# Mutating a nanobody against Photobacterium aphoticum HbO

The target is the hemoglobin-like protein HbO from Photobacterium aphoticum.

Target sequence: MQPDFSDISSVIHRDIPAFAPGEQLLQEMGGEQGIATLVEGFYHAMDTLPEAQKIRLLYDEDLTDAKAKLAMFLQAWMAGQTPSSTHTPPEDWTHLTFGMAEKQAWLACMQKALDVQGLDSLFVRYLMVQFTLLAETCRNQP

Starting nanobody, numbered sequentially along the chain: EVQLVESGGGVVQPGGSLRLSCVASRIGYIIQGMAWYRQTPGNQRDWLATIILFGFTKYADSVKGRFTVSRDNAKNTVYLQMNSLRPEDTALYYCRDMLYGYWGQGTLVTVSS

Co-folded model of the target and the binder:
């Protein structure tokens, strides 16, 4: 299925801040502890946001493994490593129904978690661009 | 303004291979995500493959297993490795920036005996 980039173009301002994976991203995120906070906030939003009810059903009731996998993915990526496709949530993308509604709900959870963390607004915008690209690349349904 | 420059096109026999490159011309611009397209005369551009900064990839069914997209972050360059080329792969190949929609000028691939 061909990627749809129209929602990326309509949400992104003309200039994305020049961030690169590595020490700068980790510092902006607050290191491993900042990443852990983001992961907890993301899955908390998934349990509480009405629009996330359907995507929550794609995950096991116990989120321990999902949280660990997302944290490992983010740590590797933000440290400037090339994350393996096996470290990205959900790791079974080919077997999930992940359409536009699921994509938007997933991004809403991420936006919510980032907003409550008190991070730099340009950094939050940069992260949301990256997560939107990730979610669209993984989308397999209309 | 960002200009994308494709290179690596040429003439190759059926069954051969080519590697295309796409690089952004503006200093300081980091490619966040890139897609490859191709176009034959009289037709719209066809999406082939996408790669994002995370390293994840997605392919059109018509090229899956024959084409591989990759990136070199140190060179800010995205590649398209094309193997087992067929005459129907003859086209003008474009890269496109996923965030802003910029297109390159294209590089011609001709597959003929």

All structures and binding effects here are computed rather than measured, and may be mistaken.

## 1. A35W + F56S

Incorporating A35W + F56S is predicted to reduce affinity sharply. In the starting nanobody, A35 in CDR1 rests against target F5, and F56 in CDR2 lies against target F73, T88 and L134. The mutant has no reliable modelled placement. Tryptophan may crowd a space that fits alanine, while serine gives up most of a hydrophobic surface. The starting design remains the template.

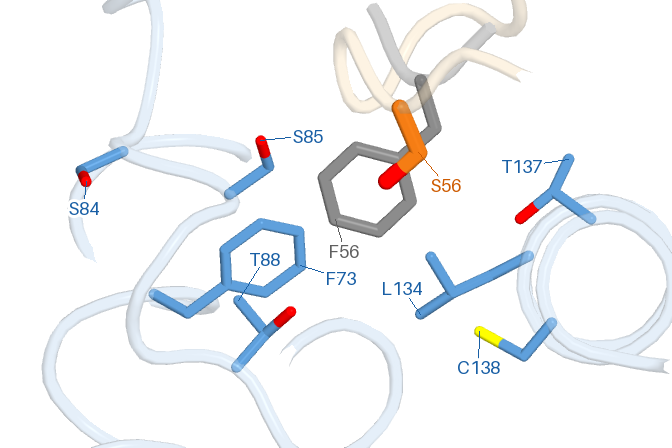
F56S near target F73, T88 and L134, with the old side chain gray, the new one orange and target residues blue. Only one of the repeated predictions is pictured each time, with dashes for its possible hydrogen bonds; the text goes by what most predictions agree on, which may be fewer bonds.

## 2. I52T + Y100H

Let's talk about I52T + Y100H, which is predicted to help binding. In CDR2, I52 touches target L133 and L134, whereas the smaller threonine keeps only L133. In CDR3, Y100 lies against target I12; histidine instead leans on target R14 and hydrogen-bonds to the backbone of I16.

Binder Q32 also gains contact with target A18 and hydrogen bonds to Y126 and the F19 backbone. These polar links plausibly outweigh the losses, which include binder W47 with target Q2 and binder L99 with target I12. Both mutations enter the template.

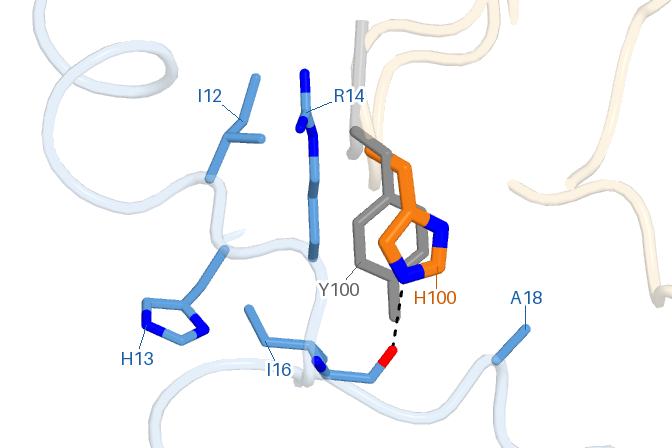
Y100H near target I12, R14 and I16, with the old binder laid onto the new pose.

## 3. G33Y + F54Q

The predicted effect of G33Y + F54Q on target engagement is a large reduction. G33 in CDR1 only grazes target Q130 and L133, while F54 in CDR2 nestles among target F73, W77, Q130 and L134. No dependable complex emerges for the mutant. There may be no room for tyrosine at 33, and polar glutamine seems a poor match for the largely hydrophobic site around 54. The template is unchanged.

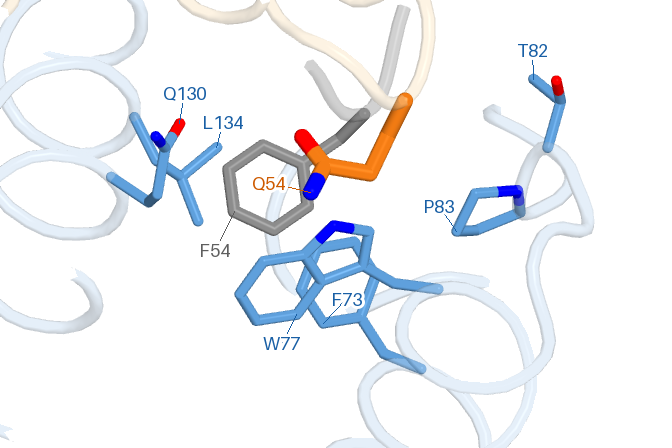
F54Q near target F73, W77, Q130 and L134, with the mutant laid onto the template's pose.

## 4. F54W + M98L

F54W + M98L is likely beneficial for binding, according to the prediction. Tryptophan at 54 retains target F73, W77, Q130 and L134 and extends to P83. Leucine at 98 in CDR3 meets target F5 and L133, as methionine does. Binder L53 leaves target P21, and binder K58 no longer sits near the similarly charged target R139.

The larger ring may fill its site better, and the less flexible leucine may cost less to hold still, but their contributions cannot be separated. Both join the template.

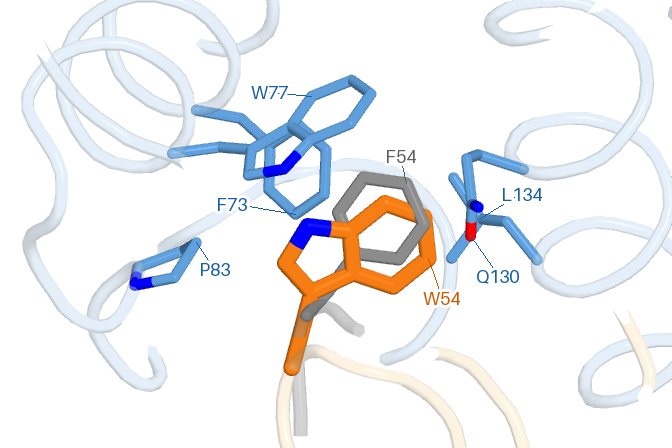
F54W among target F73, W77, P83, Q130 and L134.

## 5. F56Y + L99I

When F56Y + L99I is introduced, the modelled complex is much weaker. Tyrosine at 56 keeps target L134 but trades F73 for T88 and P90. L99 in CDR3 sits against target A18, Y126 and V129, whereas isoleucine only skims I12, V129, Q130 and L133. Binder H100 also loses its packing against target R14.

Branching nearer the backbone may keep isoleucine from settling where leucine does, and the added hydroxyl may suit the hydrophobic site at 56 poorly. The template stands.

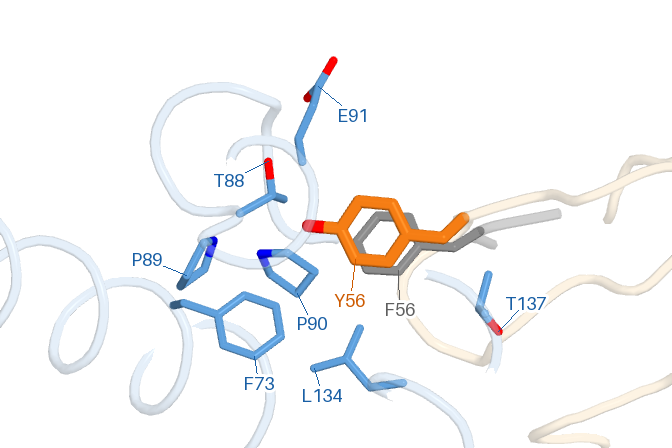
F56Y beside target F73, T88, P90 and L134.

## 6. G33A + L98V

Incorporating G33A + L98V is expected to lower affinity substantially. G33 only brushes target L133, while alanine makes contact with target F5. L98 spans target F5 and L133, but the shorter valine reaches only F5. The nanobody shifts, and its Q32 loses hydrogen bonds to target Y126 and the F19 backbone, despite new contacts elsewhere.

Either the extra methyl or the shortened side chain could cause the displacement. The template keeps G33 and L98.

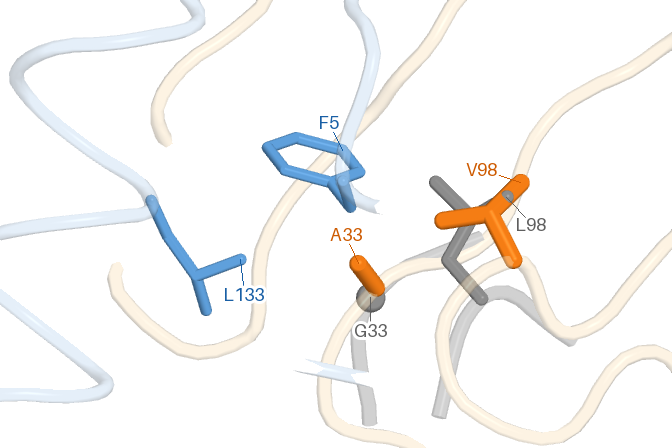
L98V and G33A near target F5 and L133, with the old binder laid onto the new pose.

## 7. W54V + L99F

Next comes W54V + L99F, which is predicted to hurt binding. Valine at 54 still touches target F73, W77 and P83 but gives up Q130 and L134. Phenylalanine at 99 keeps target Y126 and V129, exchanging A18 for I16 and Q130. Binder T52 picks up target L134 and T137, while binder L53 moves from target Q130 to P21.

Valine is probably too small to span the site, though the ring at 99 may contribute to the decline. Neither is carried forward.

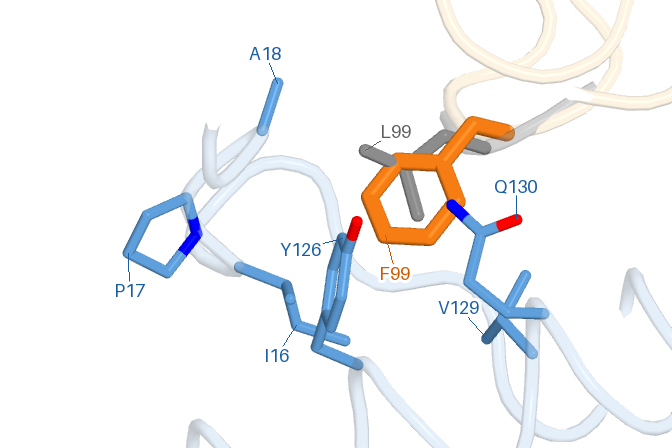
L99F among target I16, A18, Y126, V129 and Q130.

## 8. W54F + H100Y

The computed effect of W54F + H100Y on target engagement is a reduction. Both mutations restore starting residues. Phenylalanine at 54 swaps target P83 for F131 and keeps the other partners. H100 lies against target R14 and bonds to it through its own backbone; tyrosine loses both interactions, though it hydrogen-bonds to the target backbone at I16 and A18.

Hydrogen bonds from binder Q32 and K58 to the backbones of target F19 and E136, respectively, also disappear. The result supports W54 and H100 as a pair, and the template retains them.

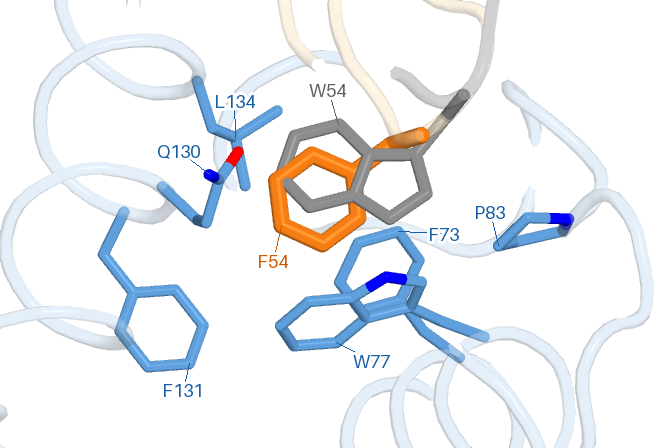
W54F among target F73, W77, P83, F131 and L134.

## 9. I30E + I31L

I30E + I31L is predicted to be beneficial for binding. In CDR1, I30 touches target A20, whereas glutamate has no lasting partner. Position 31 makes no consistent contact with either side chain. Binder Q32 loses its bond to the target F19 backbone, binder W54 leaves target P83, and binder K58 again approaches the positively charged target R139.

These contacts do not explain the improvement. Both mutations pass into the template.

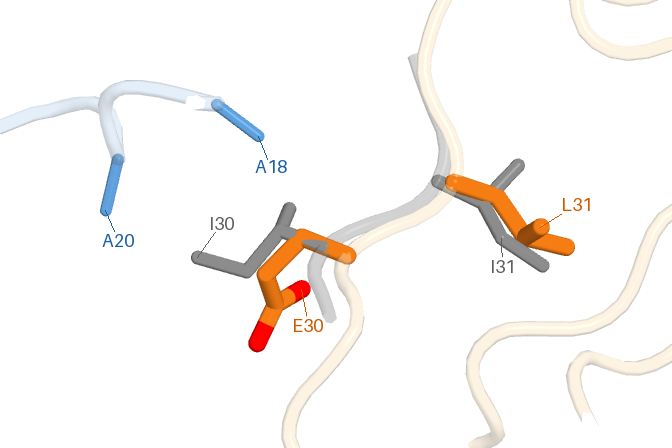
I30E and I31L near target A18 and A20.

## 10. F56Y + Y102D

When F56Y + Y102D is introduced, the predicted complex is far weaker. Tyrosine at 56 keeps target F73, T88 and L134 but loses P90. In CDR3, Y102 rests against target R14, and aspartate replaces that contact with a salt bridge. Binder L99 gains target I16.

An exposed salt bridge competes with water and may be worth less than a ring lying against arginine. However, F56Y is shared with mutant 5 and could also be responsible. The template does not change.

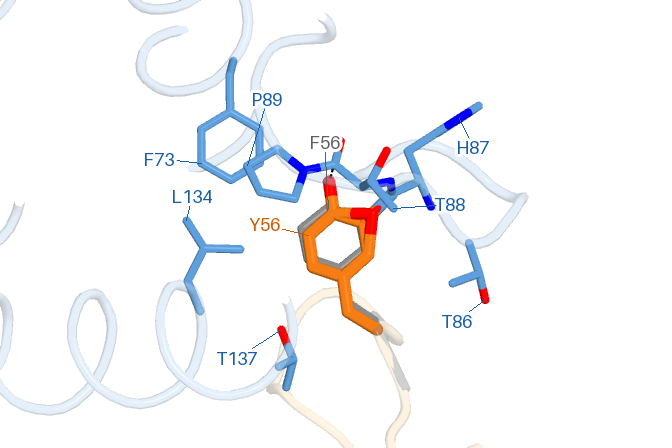
F56Y near target F73, T88 and L134.

## 11. Q32K + Y102F

Incorporating Q32K + Y102F is predicted to cut affinity severely. Q32 in CDR1 touches target A18 and hydrogen-bonds to target Y126 and Q130, while Y102 lies against target R14. The mutant cannot be placed on the target with confidence.

Glutamine both donates and accepts hydrogen bonds, whereas lysine only donates and brings a charge. That seems more disruptive than removing the hydroxyl at 102, although neither mutation is tested alone. The template stays.

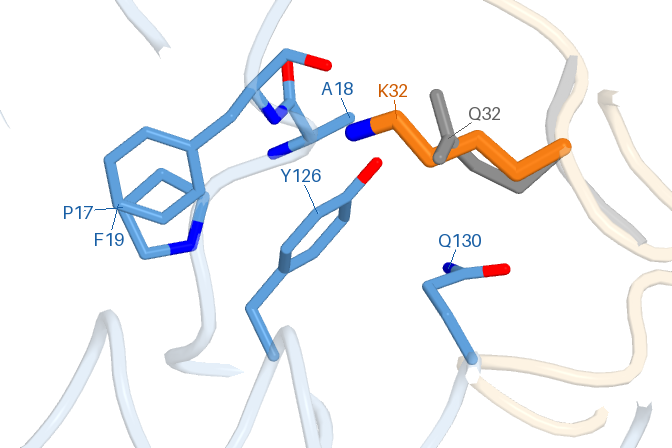
Q32K near target A18, F19, Y126 and Q130, with the mutant laid onto the template's pose.

## 12. W54F + L98E

Consider W54F + L98E, which is predicted to hurt binding greatly. W54 contacts target F73, W77, Q130 and L134, but phenylalanine here keeps only W77. Glutamate at 98 retains target L133 and loses F5. Binder F56 also slips off target P90.

Phenylalanine at 54 engages much more of its site in mutant 8, so a charge between hydrophobic F5 and L133 is the likelier source of the disruption. Neither mutation enters the template.

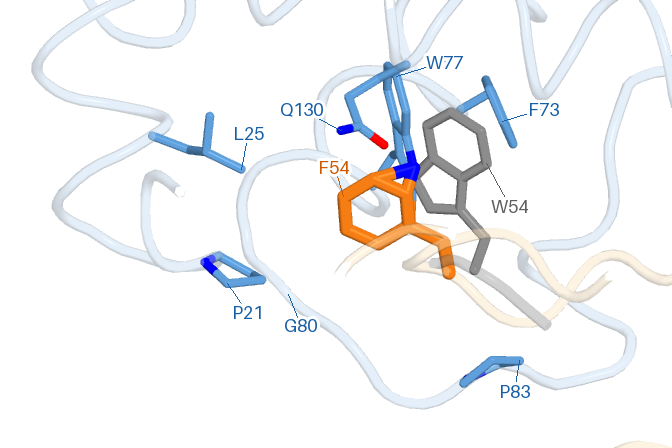
W54F near target F73, W77, P83 and Q130.

## 13. H100S + Y102N

The modelled effect of H100S + Y102N on target engagement is a steep decline. H100 hydrogen-bonds to the target backbone at H13 and I16, and both lies against and bonds to target R14. Serine merely grazes target I12. Asparagine at 102 loses tyrosine's contact with R14 and finds no stable replacement.

These smaller polar side chains apparently lack the reach and flat surface to hold this stretch of the target. The template keeps both rings.

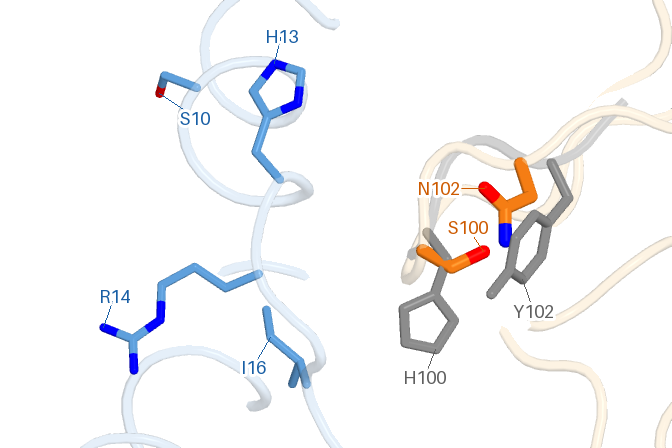
H100S and Y102N near target H13, R14 and I16.

## 14. L53R + F56Y

L53R + F56Y is likely, by computation, to be highly detrimental to binding. L53 in CDR2 lies against target W77 and Q130, and F56 against target F73, T88, P90 and L134. No trustworthy arrangement is found for the mutant.

Arginine may be too long and too charged for the leucine site. Every mutant carrying F56Y fares much worse than its template, which casts suspicion on the hydroxyl without isolating it. The template is retained.

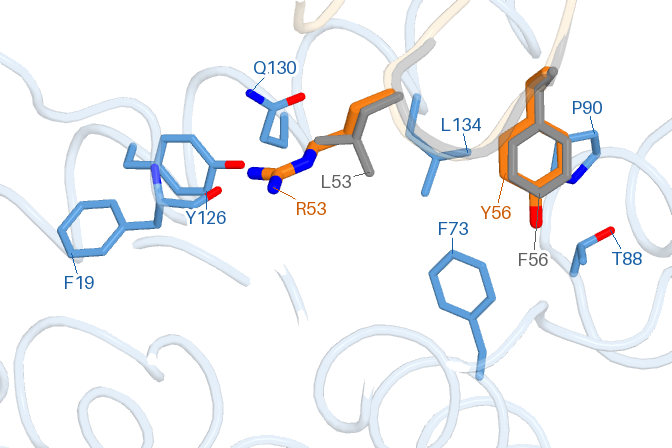
F56Y and L53R near target F73, P90, Q130 and L134, with the mutant laid onto the template's pose.

## 15. L53I + F56G

When L53I + F56G is introduced, the complex is expected to be much weaker. The mutant has no convincing placement, so its contacts cannot be compared with the template's. Glycine removes the ring that covers target F73, T88, P90 and L134, and may loosen CDR2. Isoleucine preserves hydrophobicity at 53 but presents a different shape to target W77 and Q130. The template stands.

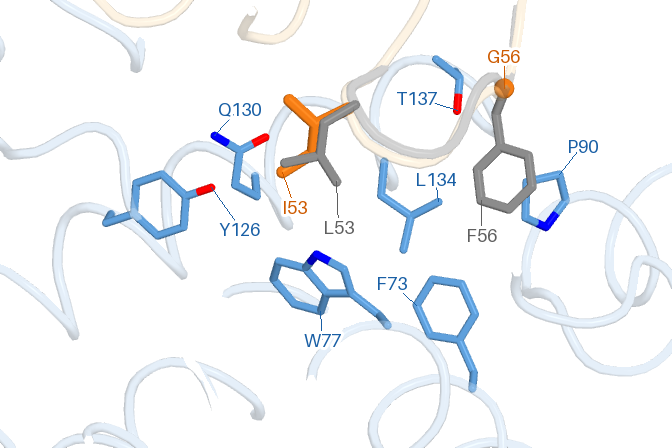
F56G and L53I near target F73, W77, Q130 and L134, with the mutant laid onto the template's pose.

## 16. F56L + G101L

Incorporating F56L + G101L is predicted to leave affinity about the same. Leucine at 56 leaves phenylalanine's partners for target E91 and T137. G101 in CDR3 has no persistent contact, while leucine there reaches target I8, S9 and I12. Binder Y29, E30 and Q32 gain contacts along target A18 to A20, and binder K58 loses both its salt bridge to target E136 and its proximity to R139.

The gains may offset the losses, so F56L alone cannot be called harmless. The template is unchanged.

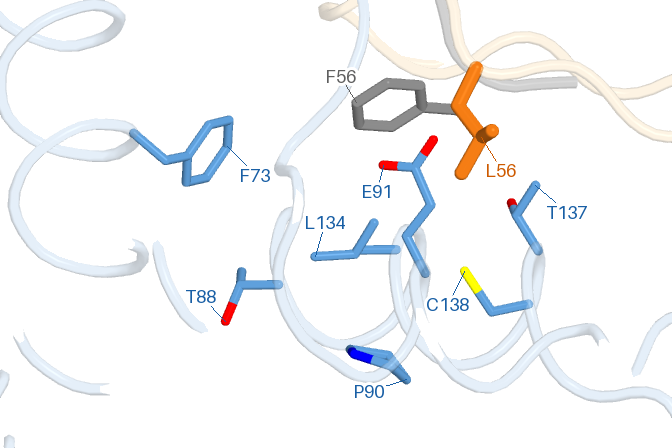
F56L near target F73, P90, E91, L134 and T137.

## What this target wants from a binder

The best design is mutant 9, which carries I30E + I31L + I52T + F54W + M98L + Y100H. It is predicted to bind far better than the starting nanobody, with a confidently modelled interface.

Final sequence: EVQLVESGGGVVQPGGSLRLSCVASRIGYELQGMAWYRQTPGNQRDWLATITLWGFTKYADSVKGRFTVSRDNAKNTVYLQMNSLRPEDTALYYCRDLLHGYWGQGTLVTVSS

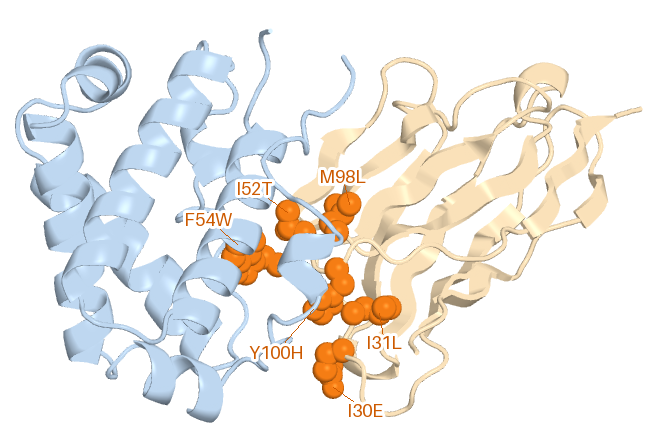
The whole final complex, with the target pale blue, the binder pale orange and side chains that differ from the start as orange spheres.

The predictions favor a hydrophobic CDR2, with L53, W54 and F56 covering the helical surface around target F73, W77, Q130 and L134, and T52 beside target L133. In CDR3, they favor leucine at 98 against target F5 and L133, and leucine at 99 against target A18, Y126 and V129. Framework W47 rests on target Q2 and P3.

Around this core, they favor well-placed polar groups. Binder Q32 bonds to target Y126 and Q130, binder K58 pairs with target E136, and binder H100 bonds to the target backbone at H13 and I16. The rings of H100 and Y102 both lie against target R14. E30 and L31 accompany a predicted gain with no evident contact behind it.

Because mutations come in pairs, the cautions are tentative. The predictions disfavor enlarging binder G33 or A35, placing charge at 32, 53 or 98, shrinking 54 or 98, and replacing L99 with isoleucine or phenylalanine. They also argue against serine, glycine or tyrosine at 56, and against small polar residues in place of the rings at 100 and 102.